# Side-chain swaps in a minibinder against a putative restriction endonuclease domain

The target is a putative restriction endonuclease domain-containing protein from Anaerolineae.

Target sequence: MFHTVERHSLEAFEKVISLPENVDKRFEYIAGEICEVPSNPLASQIAMLIGAMLTIFVRQHRLGHVTGSDSGYMVGGDRYAPDVAFISIEKHPDTLPYNIGYLPMPPDLAVEVVSPSDEPRQRSIKITNYLAAGTVVWMVYPLARELEVHAQGQRVRIYGVEDTLEGGDLLPGFEMAIKDIFPTDSEAAGA

Starting binder sequence: MFQQFIDAFKRYQESWAKKQAEKELSEEDKEFNKEILKLFDKLLKKMKKQMEKQEKQMEAAQQ

Backbone model:
């Protein structure tokens, strides 16, 4: 089933995001569609925790840079703003620029925390384009309490609350217990 | 709910500290680890501020 959607040029996208009333907003350009990314408190907290863990590890091992949701990336012909991203020192050896909103390269890792407002079609497009650009994608599903790892040429790996995510070749030695990034039910002592 | 993210990050800090204690550290490594400890503190403060901000938003929505 097809949706009829309005398509815009990149020039139109750049004009929209430059409007003064849009200064506090986060936008993505997804296959011609201009998409404002809404806030979600739970998704924001999960992203903050993952970003903090990644920041510590990446800084300790001098692997590159970690950015939050305010930083965008050029991915193929699209413009994305992942909740958390990592760029290796090999891709970007210098400090990140102050004066641009979209880095002119894809990240090495993109972390996307799924929210109720996410459109499945747009999510599929983004994953496809990330992988084609060589980006590893962590798709985080708060309701299912699962994390999917998508990497070019590999089966999707699914991690649940009993698992520990390992960084693999991308982040050698990084570990993250999946149960730690999701809220627990308040079933305990209060009963 | 917010406190559990803080606690998870503190457990991450404890795990990090154990791994550092298992290593023979140069003086440069020891000095760099002081920077990492400051980064832990900075990130913890940011997470606590976000928690406070969201609590204020929840209180406002209950008017």
């Amino acid at each position: 089933m097809f949706h009829t959607v309005e398509r815009h040029s990149l020039e139109a996208f750049e004009k929209v995001i430059s409007l003064p009333e849009n200064v506090d907003k986060r936008f993505e350009y997804i296959a011609g569609e201009i998409c404002e990314v809404p806030s979600n408190p739970l998704a924001s907290q999960i992203a903050m925790l993952i970003g903090a863990m990644l920041t510590i590890f990446v800084r300790q091992h001098r692997l590159g840079h970690v950015t939050g949701s305010d930083s965008g990336y050029m991915v193929g012909g699209d413009r994305y703003a992942p909740d958390v991203a990592f760029i290796s020192i090999e891709k970007h050896p210098d400090t990140l620029p102050y004066n641009i909103g979209y880095l002119p390269m894809p990240p090495d890792l993109a972390v996307e925390v799924v929210s109720p407002s996410d459109e499945p079609r747009q999510r599929s497009i983004k994953i496809t384009n990330y992988l084609a650009a060589g980006t590893v994608v962590w798709m985080v599903y708060p309701l299912a309490r699962e994390l999917e790892v998508h990497a070019q040429g590999q089966r999707v790996r699914i991690y649940g609350v009993e698992d520990t995510l390992e960084g693999g070749d991308l982040l050698p030695g990084f570990e993250m217990a999946i149960k730690d990034i999701f809220p627990t039910d308040s079933e305990a002592a209060g009963a | 709910m917010f406190q559990q993210f803080i606690d998870a990050f503190k457990r991450y800090q404890e795990s990090w500290a154990k791994k550092q204690a298992e290593k023979e550290l140069s003086e440069e490594d020891k000095e760099f680890n002081k920077e990492i400890l400051k980064l832990f503190d900075k990130l913890l403060k940011k997470m606590k501020k976000q928690m406070e901000k969201q609590e204020k938003q929840m209180e406002a929505a209950q008017q």

All structures and binding outcomes here are computed predictions, and none has been measured.

## 1. Phe2→Leu and Ile36→Met

The starting binder serves as the reference until a design improves on it. Its Phe2, in the N-terminal loop, rests against target Gln45, while Ile36 in helix 2 touches target Ile56, Arg59 and Gln60.

Relative to the reference, predicted binding deteriorates sharply, and no reliable bound arrangement emerges. Both swaps stay hydrophobic, so shape may be the problem: leucine lacks the flat ring, and methionine is more flexible than isoleucine. Either could be responsible.

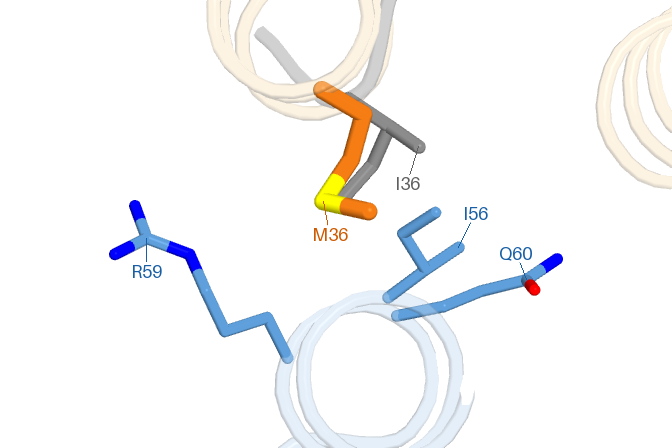
Binder Ile36→Met beside target Ile56, Arg59 and Gln60, with the old side chain in gray, the new one in orange and target residues in blue. Dashes in these pictures mark polar contacts in a single prediction; the text goes by what most predictions agree on, which may be fewer bonds.

## 2. Glu35→Gln

Glu35, in binder helix 2, has no persistent contact with the target. Glutamine keeps its size and removes its charge.

In this variant, the predicted interaction is weakened and the binder's placement becomes uncertain. Direct contacts do not explain this, though the charge might stabilize the helix or attract target Arg59 from a distance.

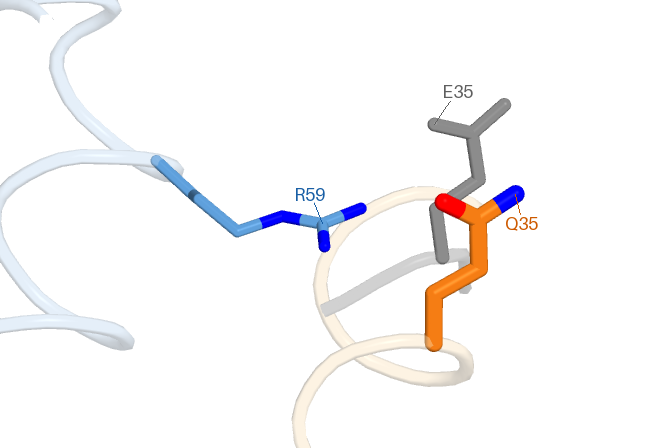
Binder Glu35→Gln, shown with target Arg59.

## 3. Ala8→His and Phe9→Tyr

These neighbors sit in binder helix 1. Ala8 touches target Asp180, and Phe9 lies on a hydrophobic patch formed by target Leu49, Ala52, Met53 and Ile56.

The computed verdict is a severely impaired binder, with no dependable fit. Tyrosine may bury a hydroxyl without a hydrogen-bond partner, or histidine may crowd the space alanine occupies.

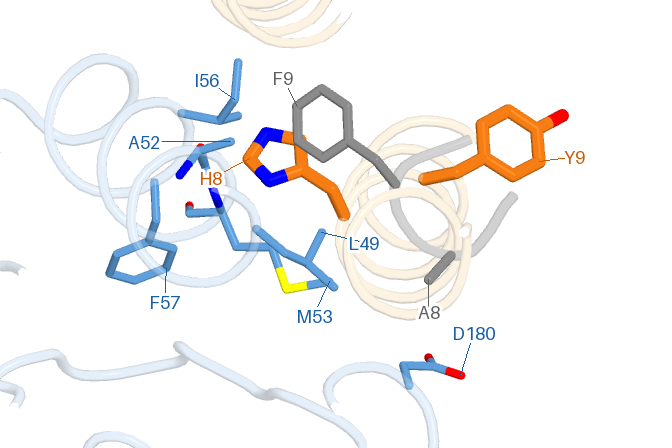
Binder Phe9→Tyr and Ala8→His, overlaid on the reference pose, with target Leu49, Ala52, Met53, Ile56, Phe57 and Asp180.

## 4. Arg11→His and Ile36→His

Arg11, in binder helix 1, forms a salt bridge with target Asp180. Binder Ile36 lies against target Ile56, Arg59 and Gln60.

Predicted affinity after these swaps is greatly reduced, and the complex is poorly defined. Histidine is shorter than arginine and mostly neutral, so it probably cannot maintain the salt bridge. At position 36, it also puts a polar ring where a hydrocarbon chain was.

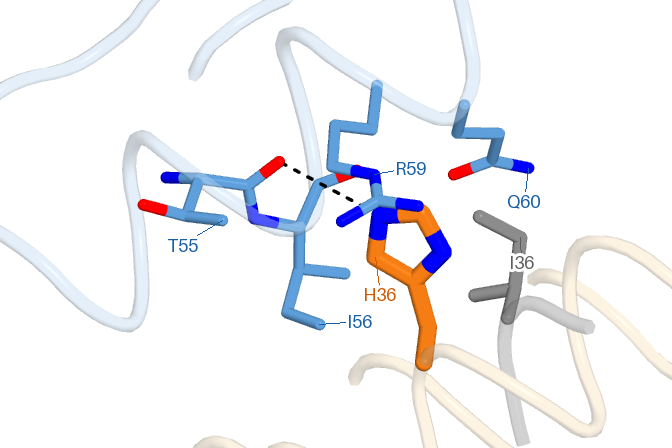
Binder Ile36→His near target Thr55, Ile56, Arg59 and Gln60.

## 5. Phe9→Ala and Leu39→Glu

Binder Phe9 covers the target's hydrophobic patch, while Leu39 in helix 2 meets target Thr55, Ile56 and Arg59.

Together, the swaps greatly weaken predicted binding, leaving no trustworthy contacts to inspect. Alanine likely leaves a cavity. Glutamate could in principle pair with target Arg59, but it also brings charge up against the nonpolar Ile56.

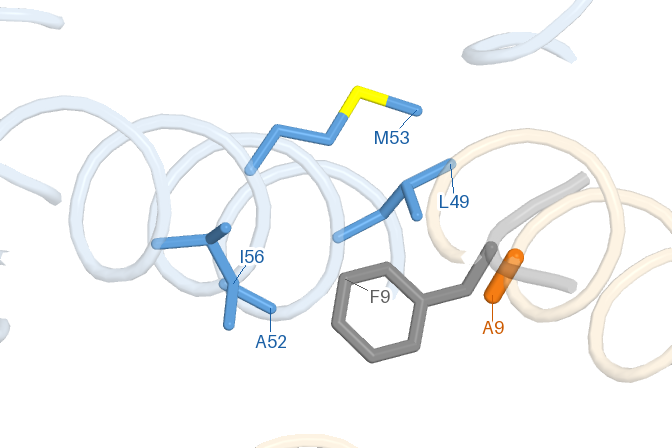
Binder Phe9→Ala, overlaid on the reference pose, with target Leu49, Ala52, Met53 and Ile56.

## 6. Ala8→Leu and Leu43→Glu

Binder Ala8 sits against target Asp180. Leu43, in helix 2, contacts target Ala52, Thr55 and Ile56.

Compared with the reference, binding is predicted to deteriorate steeply, and the binder finds no settled position. Glutamate would shed water on a surface that offers no compensating charge. Leucine may also be too bulky for position 8.

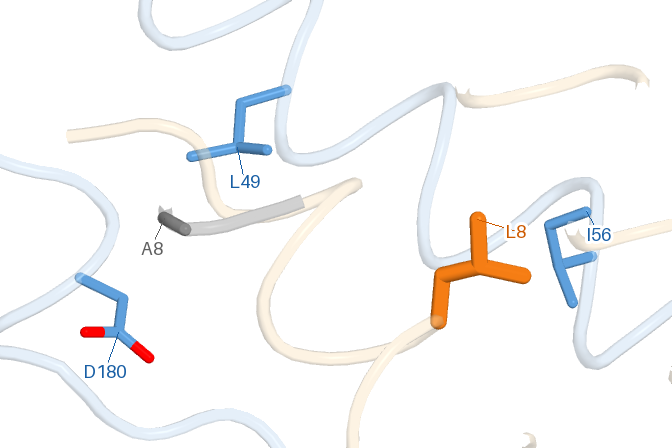
Binder Ala8→Leu, overlaid on the reference pose, with target Leu49, Ile56 and Asp180.

## 7. Gln4→Asn and Tyr12→Phe

In binder helix 1, Gln4 touches target Pro183. Tyr12 rests on target Met53 and Ile56 and hydrogen-bonds to the Met53 backbone.

The modelled interaction is much weakened in this variant, with no clear binding mode. Phenylalanine keeps the ring but lacks the hydroxyl that presumably makes the hydrogen bond, and asparagine shortens the reach toward target Pro183. The cost of each cannot be separated.

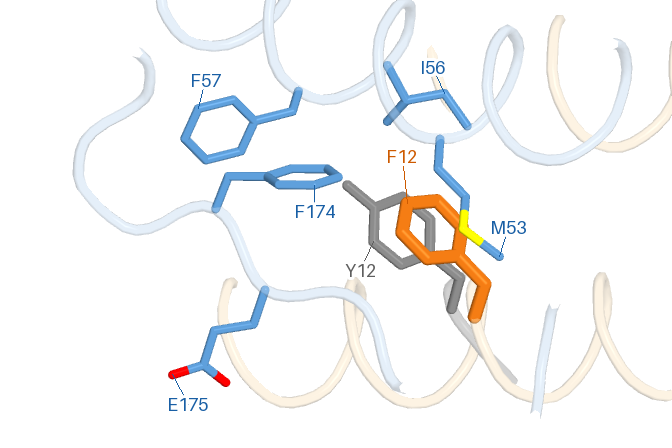
Binder Tyr12→Phe among target Met53, Ile56, Phe57, Phe174 and Glu175.

## 8. Gln50→Asn and Met51→Ala

Toward the end of binder helix 2, Gln50 leans on target Met48, while Met51 makes no lasting contact.

The computed verdict is a greatly improved binder, which becomes the reference. Asn50 still touches target Met48, and Ala51 grazes target Gln45, while binder Gln54 loses its hydrogen bond and packing with Gln45. These contacts do not account for so large a gain. Smaller side chains may let the helix sit more comfortably, but neither swap can be credited alone.

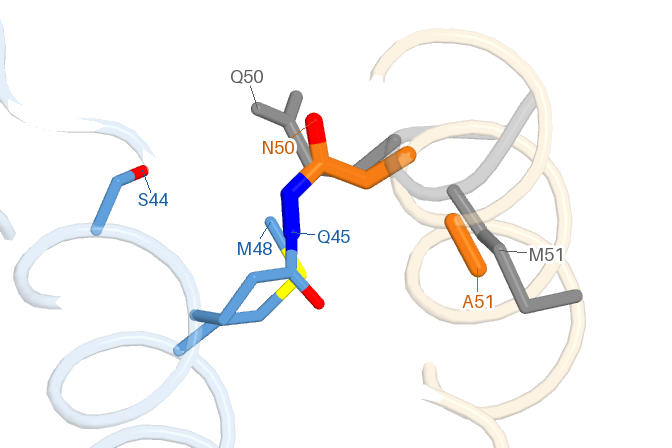
Binder Gln50→Asn and Met51→Ala with target Ser44, Gln45 and Met48.

## 9. Ala8→Glu and Gln54→Asp

In the reference, which now carries Asn50 and Ala51, binder Ala8 touches target Leu49 and Asp180. Gln54, in helix 2, rests on target Pro41.

Expected affinity after these swaps is far lower, and the binder's placement is unresolved. Glu8 could be repelled by target Asp180, although crowding would better cover histidine and leucine at this position too. Aspartate, meanwhile, is short and tends to destabilize helices.

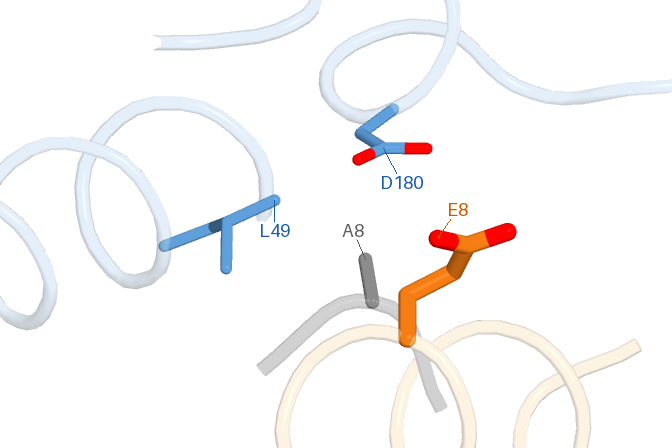
Binder Ala8→Glu, overlaid on the reference pose, with target Leu49 and Asp180.

## 10. Asn50→Lys

Binder Asn50 lies against target Met48. Lysine is longer and positively charged.

The swap strongly weakens predicted binding. Lys50 keeps the Met48 contact and adds a hydrogen bond to target Ser44, but far away, binder Gln4 loses its hydrogen bonds to the backbone of target Phe182 and Thr184. A long side chain here may shift the whole binder, which would also fit the gain when Gln50 was shortened. A new local bond can come with losses elsewhere.

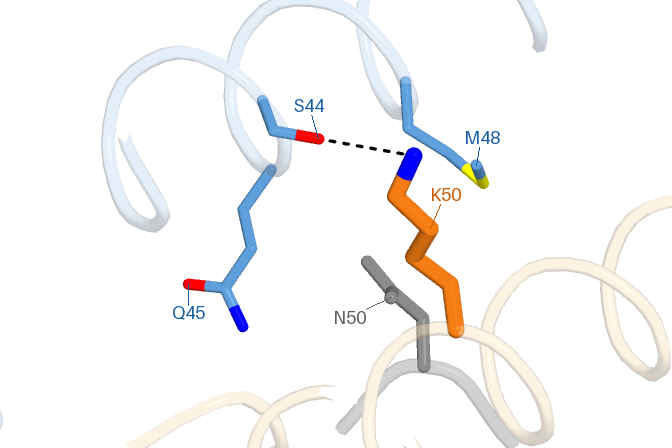
Binder Asn50→Lys with target Ser44, Gln45 and Met48.

## 11. Phe9→Met and Ile36→Phe

Binder Phe9 contacts target Leu49, Ala52, Met53 and Ile56. Binder Ile36 shares Ile56 and also touches target Arg59 and Gln60.

Against the reference, predicted binding falls off sharply, and no convincing complex forms. One site loses a ring and the other gains one. As in design 1, staying hydrophobic is not enough, which suggests that at least one site needs a particular shape.

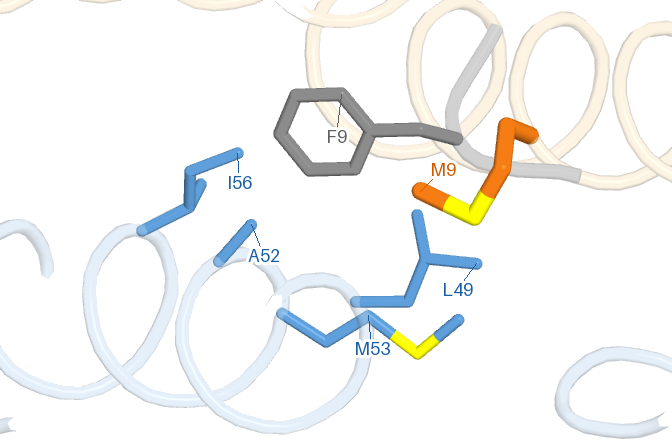
Binder Phe9→Met over target Leu49, Ala52, Met53 and Ile56.

## 12. Phe2→Gln

In the reference, binder Phe2 lies across target Leu42 and Gln45.

With glutamine here, the computed interaction is greatly weakened and the docking becomes unreliable. This single swap shows that position 2 matters to the prediction despite sitting in a terminal loop. The ring probably covers target Leu42 in a way a flexible polar chain cannot.

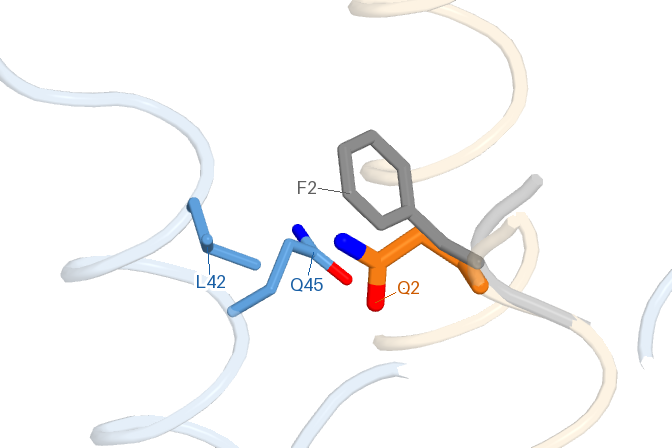
Binder Phe2→Gln, overlaid on the reference pose, with target Leu42 and Gln45.

## 13. Phe2→Leu and Phe40→Val

Binder Phe2 touches target Leu42 and Gln45, and Phe40 in helix 2 touches target Ile56.

The prediction is a badly impaired binder with no well-defined position. Both swaps trade a ring for a smaller aliphatic group, likely leaving gaps. Leu2 also appears in design 1, but each time with another swap, so its own effect remains unknown.

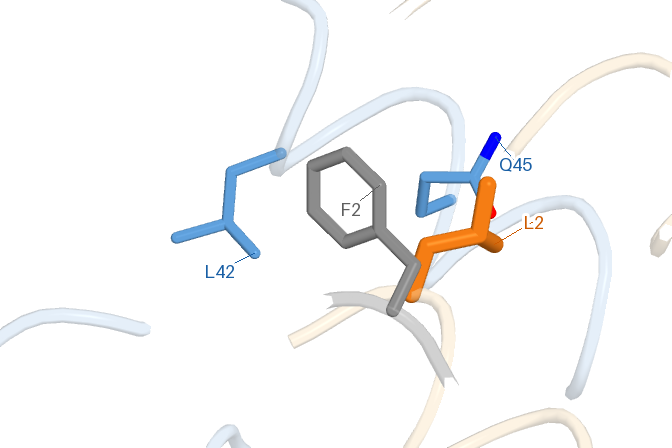
Binder Phe2→Leu, overlaid on the reference pose, with target Leu42 and Gln45.

## 14. Phe9→Asp and Phe32→Leu

Binder Phe9 sits on the hydrophobic patch, while Phe32 in helix 2 lies along target Arg59, Gln60 and Arg62.

Predicted affinity drops a long way, and the new contacts cannot be placed. Aspartate would bury a charge, and leucine gives up an aromatic face that can stack with arginine. Tyrosine, alanine, methionine and aspartate at position 9 all accompany large losses, suggesting a close fit for phenylalanine, although none is tested alone.

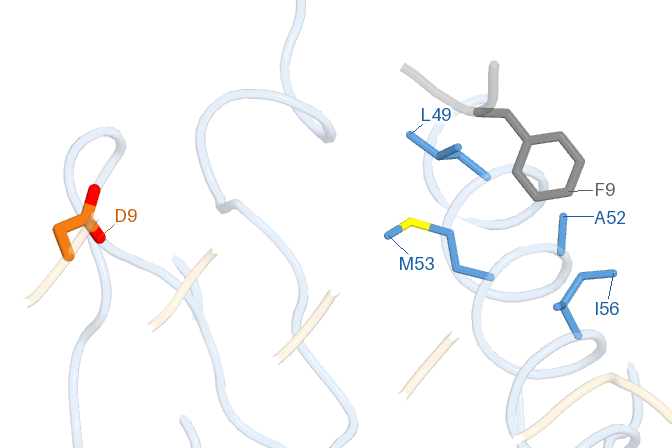
Binder Phe9→Asp, overlaid on the reference pose, with target Leu49, Ala52, Met53 and Ile56.

## 15. Leu43→Gln and Gln54→Tyr

Binder Leu43 meets target Ala52, Thr55 and Ile56, and binder Gln54 touches target Pro41.

These swaps severely weaken modelled binding, and no credible arrangement results. Glutamine is neutral, so if position 43 is responsible here and in design 6, polarity may be enough to disrupt its packing. Tyrosine could also be too large beside target Pro41.

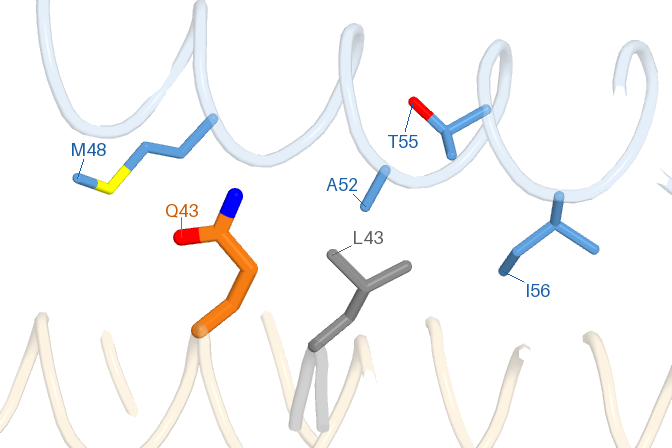
Binder Leu43→Gln with target Met48, Ala52, Thr55 and Ile56.

## 16. Met47→Leu

Met47, in binder helix 2, nestles against target Met48 and Leu49.

Relative to the reference, predicted binding improves, and this design becomes the new reference. Leu47 keeps both contacts, and its backbone hydrogen-bonds to target Gln45. Binder Asn50 and the backbone of Ala51 also gain hydrogen bonds to Gln45. The shorter, less flexible leucine may preserve the hydrophobic packing while letting the helix settle closer.

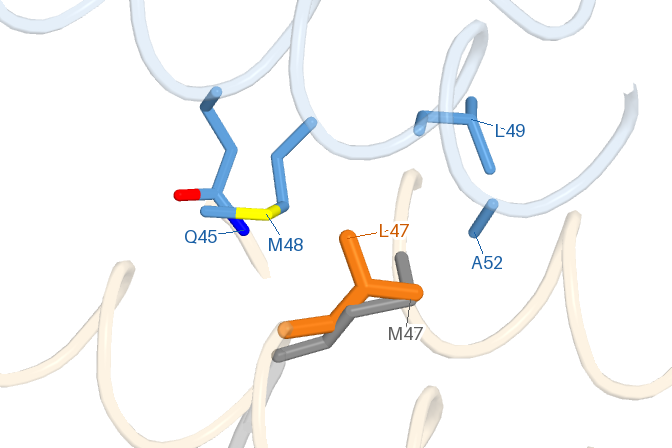
Binder Met47→Leu with target Gln45, Met48, Leu49 and Ala52.

## 17. Phe40→Ile

The reference now includes Leu47. Its Phe40 touches target Ile56.

In the Phe40→Ile variant, the predicted interaction is much weaker and the bound geometry uncertain. So modest a contact hardly explains the loss. The ring may also brace the binder's helices against each other, a job that smaller, β-branched isoleucine, like valine in design 13, would do poorly.

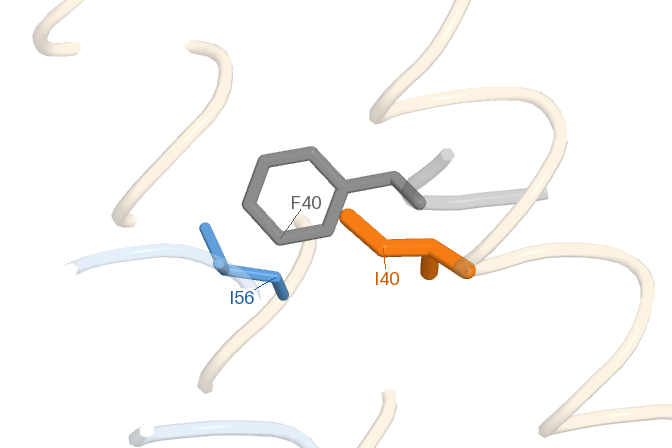
Binder Phe40→Ile beside target Ile56.

## The best design

Design 16 is the best overall, carrying Met47→Leu, Gln50→Asn and Met51→Ala. It is predicted to bind far better than the starting binder, with a well-defined interface.

Final binder sequence: MFQQFIDAFKRYQESWAKKQAEKELSEEDKEFNKEILKLFDKLLKKLKKNAEKQEKQMEAAQQ

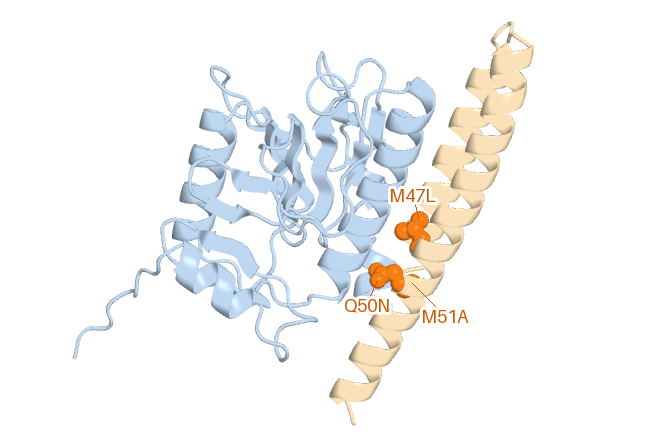
The whole final complex, with the target in pale blue, the binder in pale orange and side chains that differ from the start as orange spheres.

## What this target wants from a binder

The predictions favor closely fitted hydrophobic side chains along the target's helical face from Leu42 to Ile56. Binder Phe2, Phe5, Phe9, Tyr12, Ile36, Leu39, Phe40, Leu43 and Leu47 cover it, with Phe32 extending toward target Arg59 and Arg62. Single swaps support rings at positions 2 and 40 and leucine at 47. Evidence for the others comes from paired swaps or, for Phe5, contacts alone.

Around this core, the models favor polar groups that reach their partners: binder Gln4 to the backbone of target Phe182 and Thr184, Arg11 to target Asp180, Tyr12 to the target Met53 backbone, and Trp16 to target Gln60. Near target Ser44 and Gln45, they favor compact binder residues, with Asn50 and Ala51 alongside Leu47 and Gln54 retained.

The predictions argue against polar or charged groups on the hydrophobic patch, bulk at binder position 8, lysine at 50 and removing the charge of Glu35. They also caution against treating hydrophobic residues as interchangeable, since shape appears to matter as much as chemistry on this surface.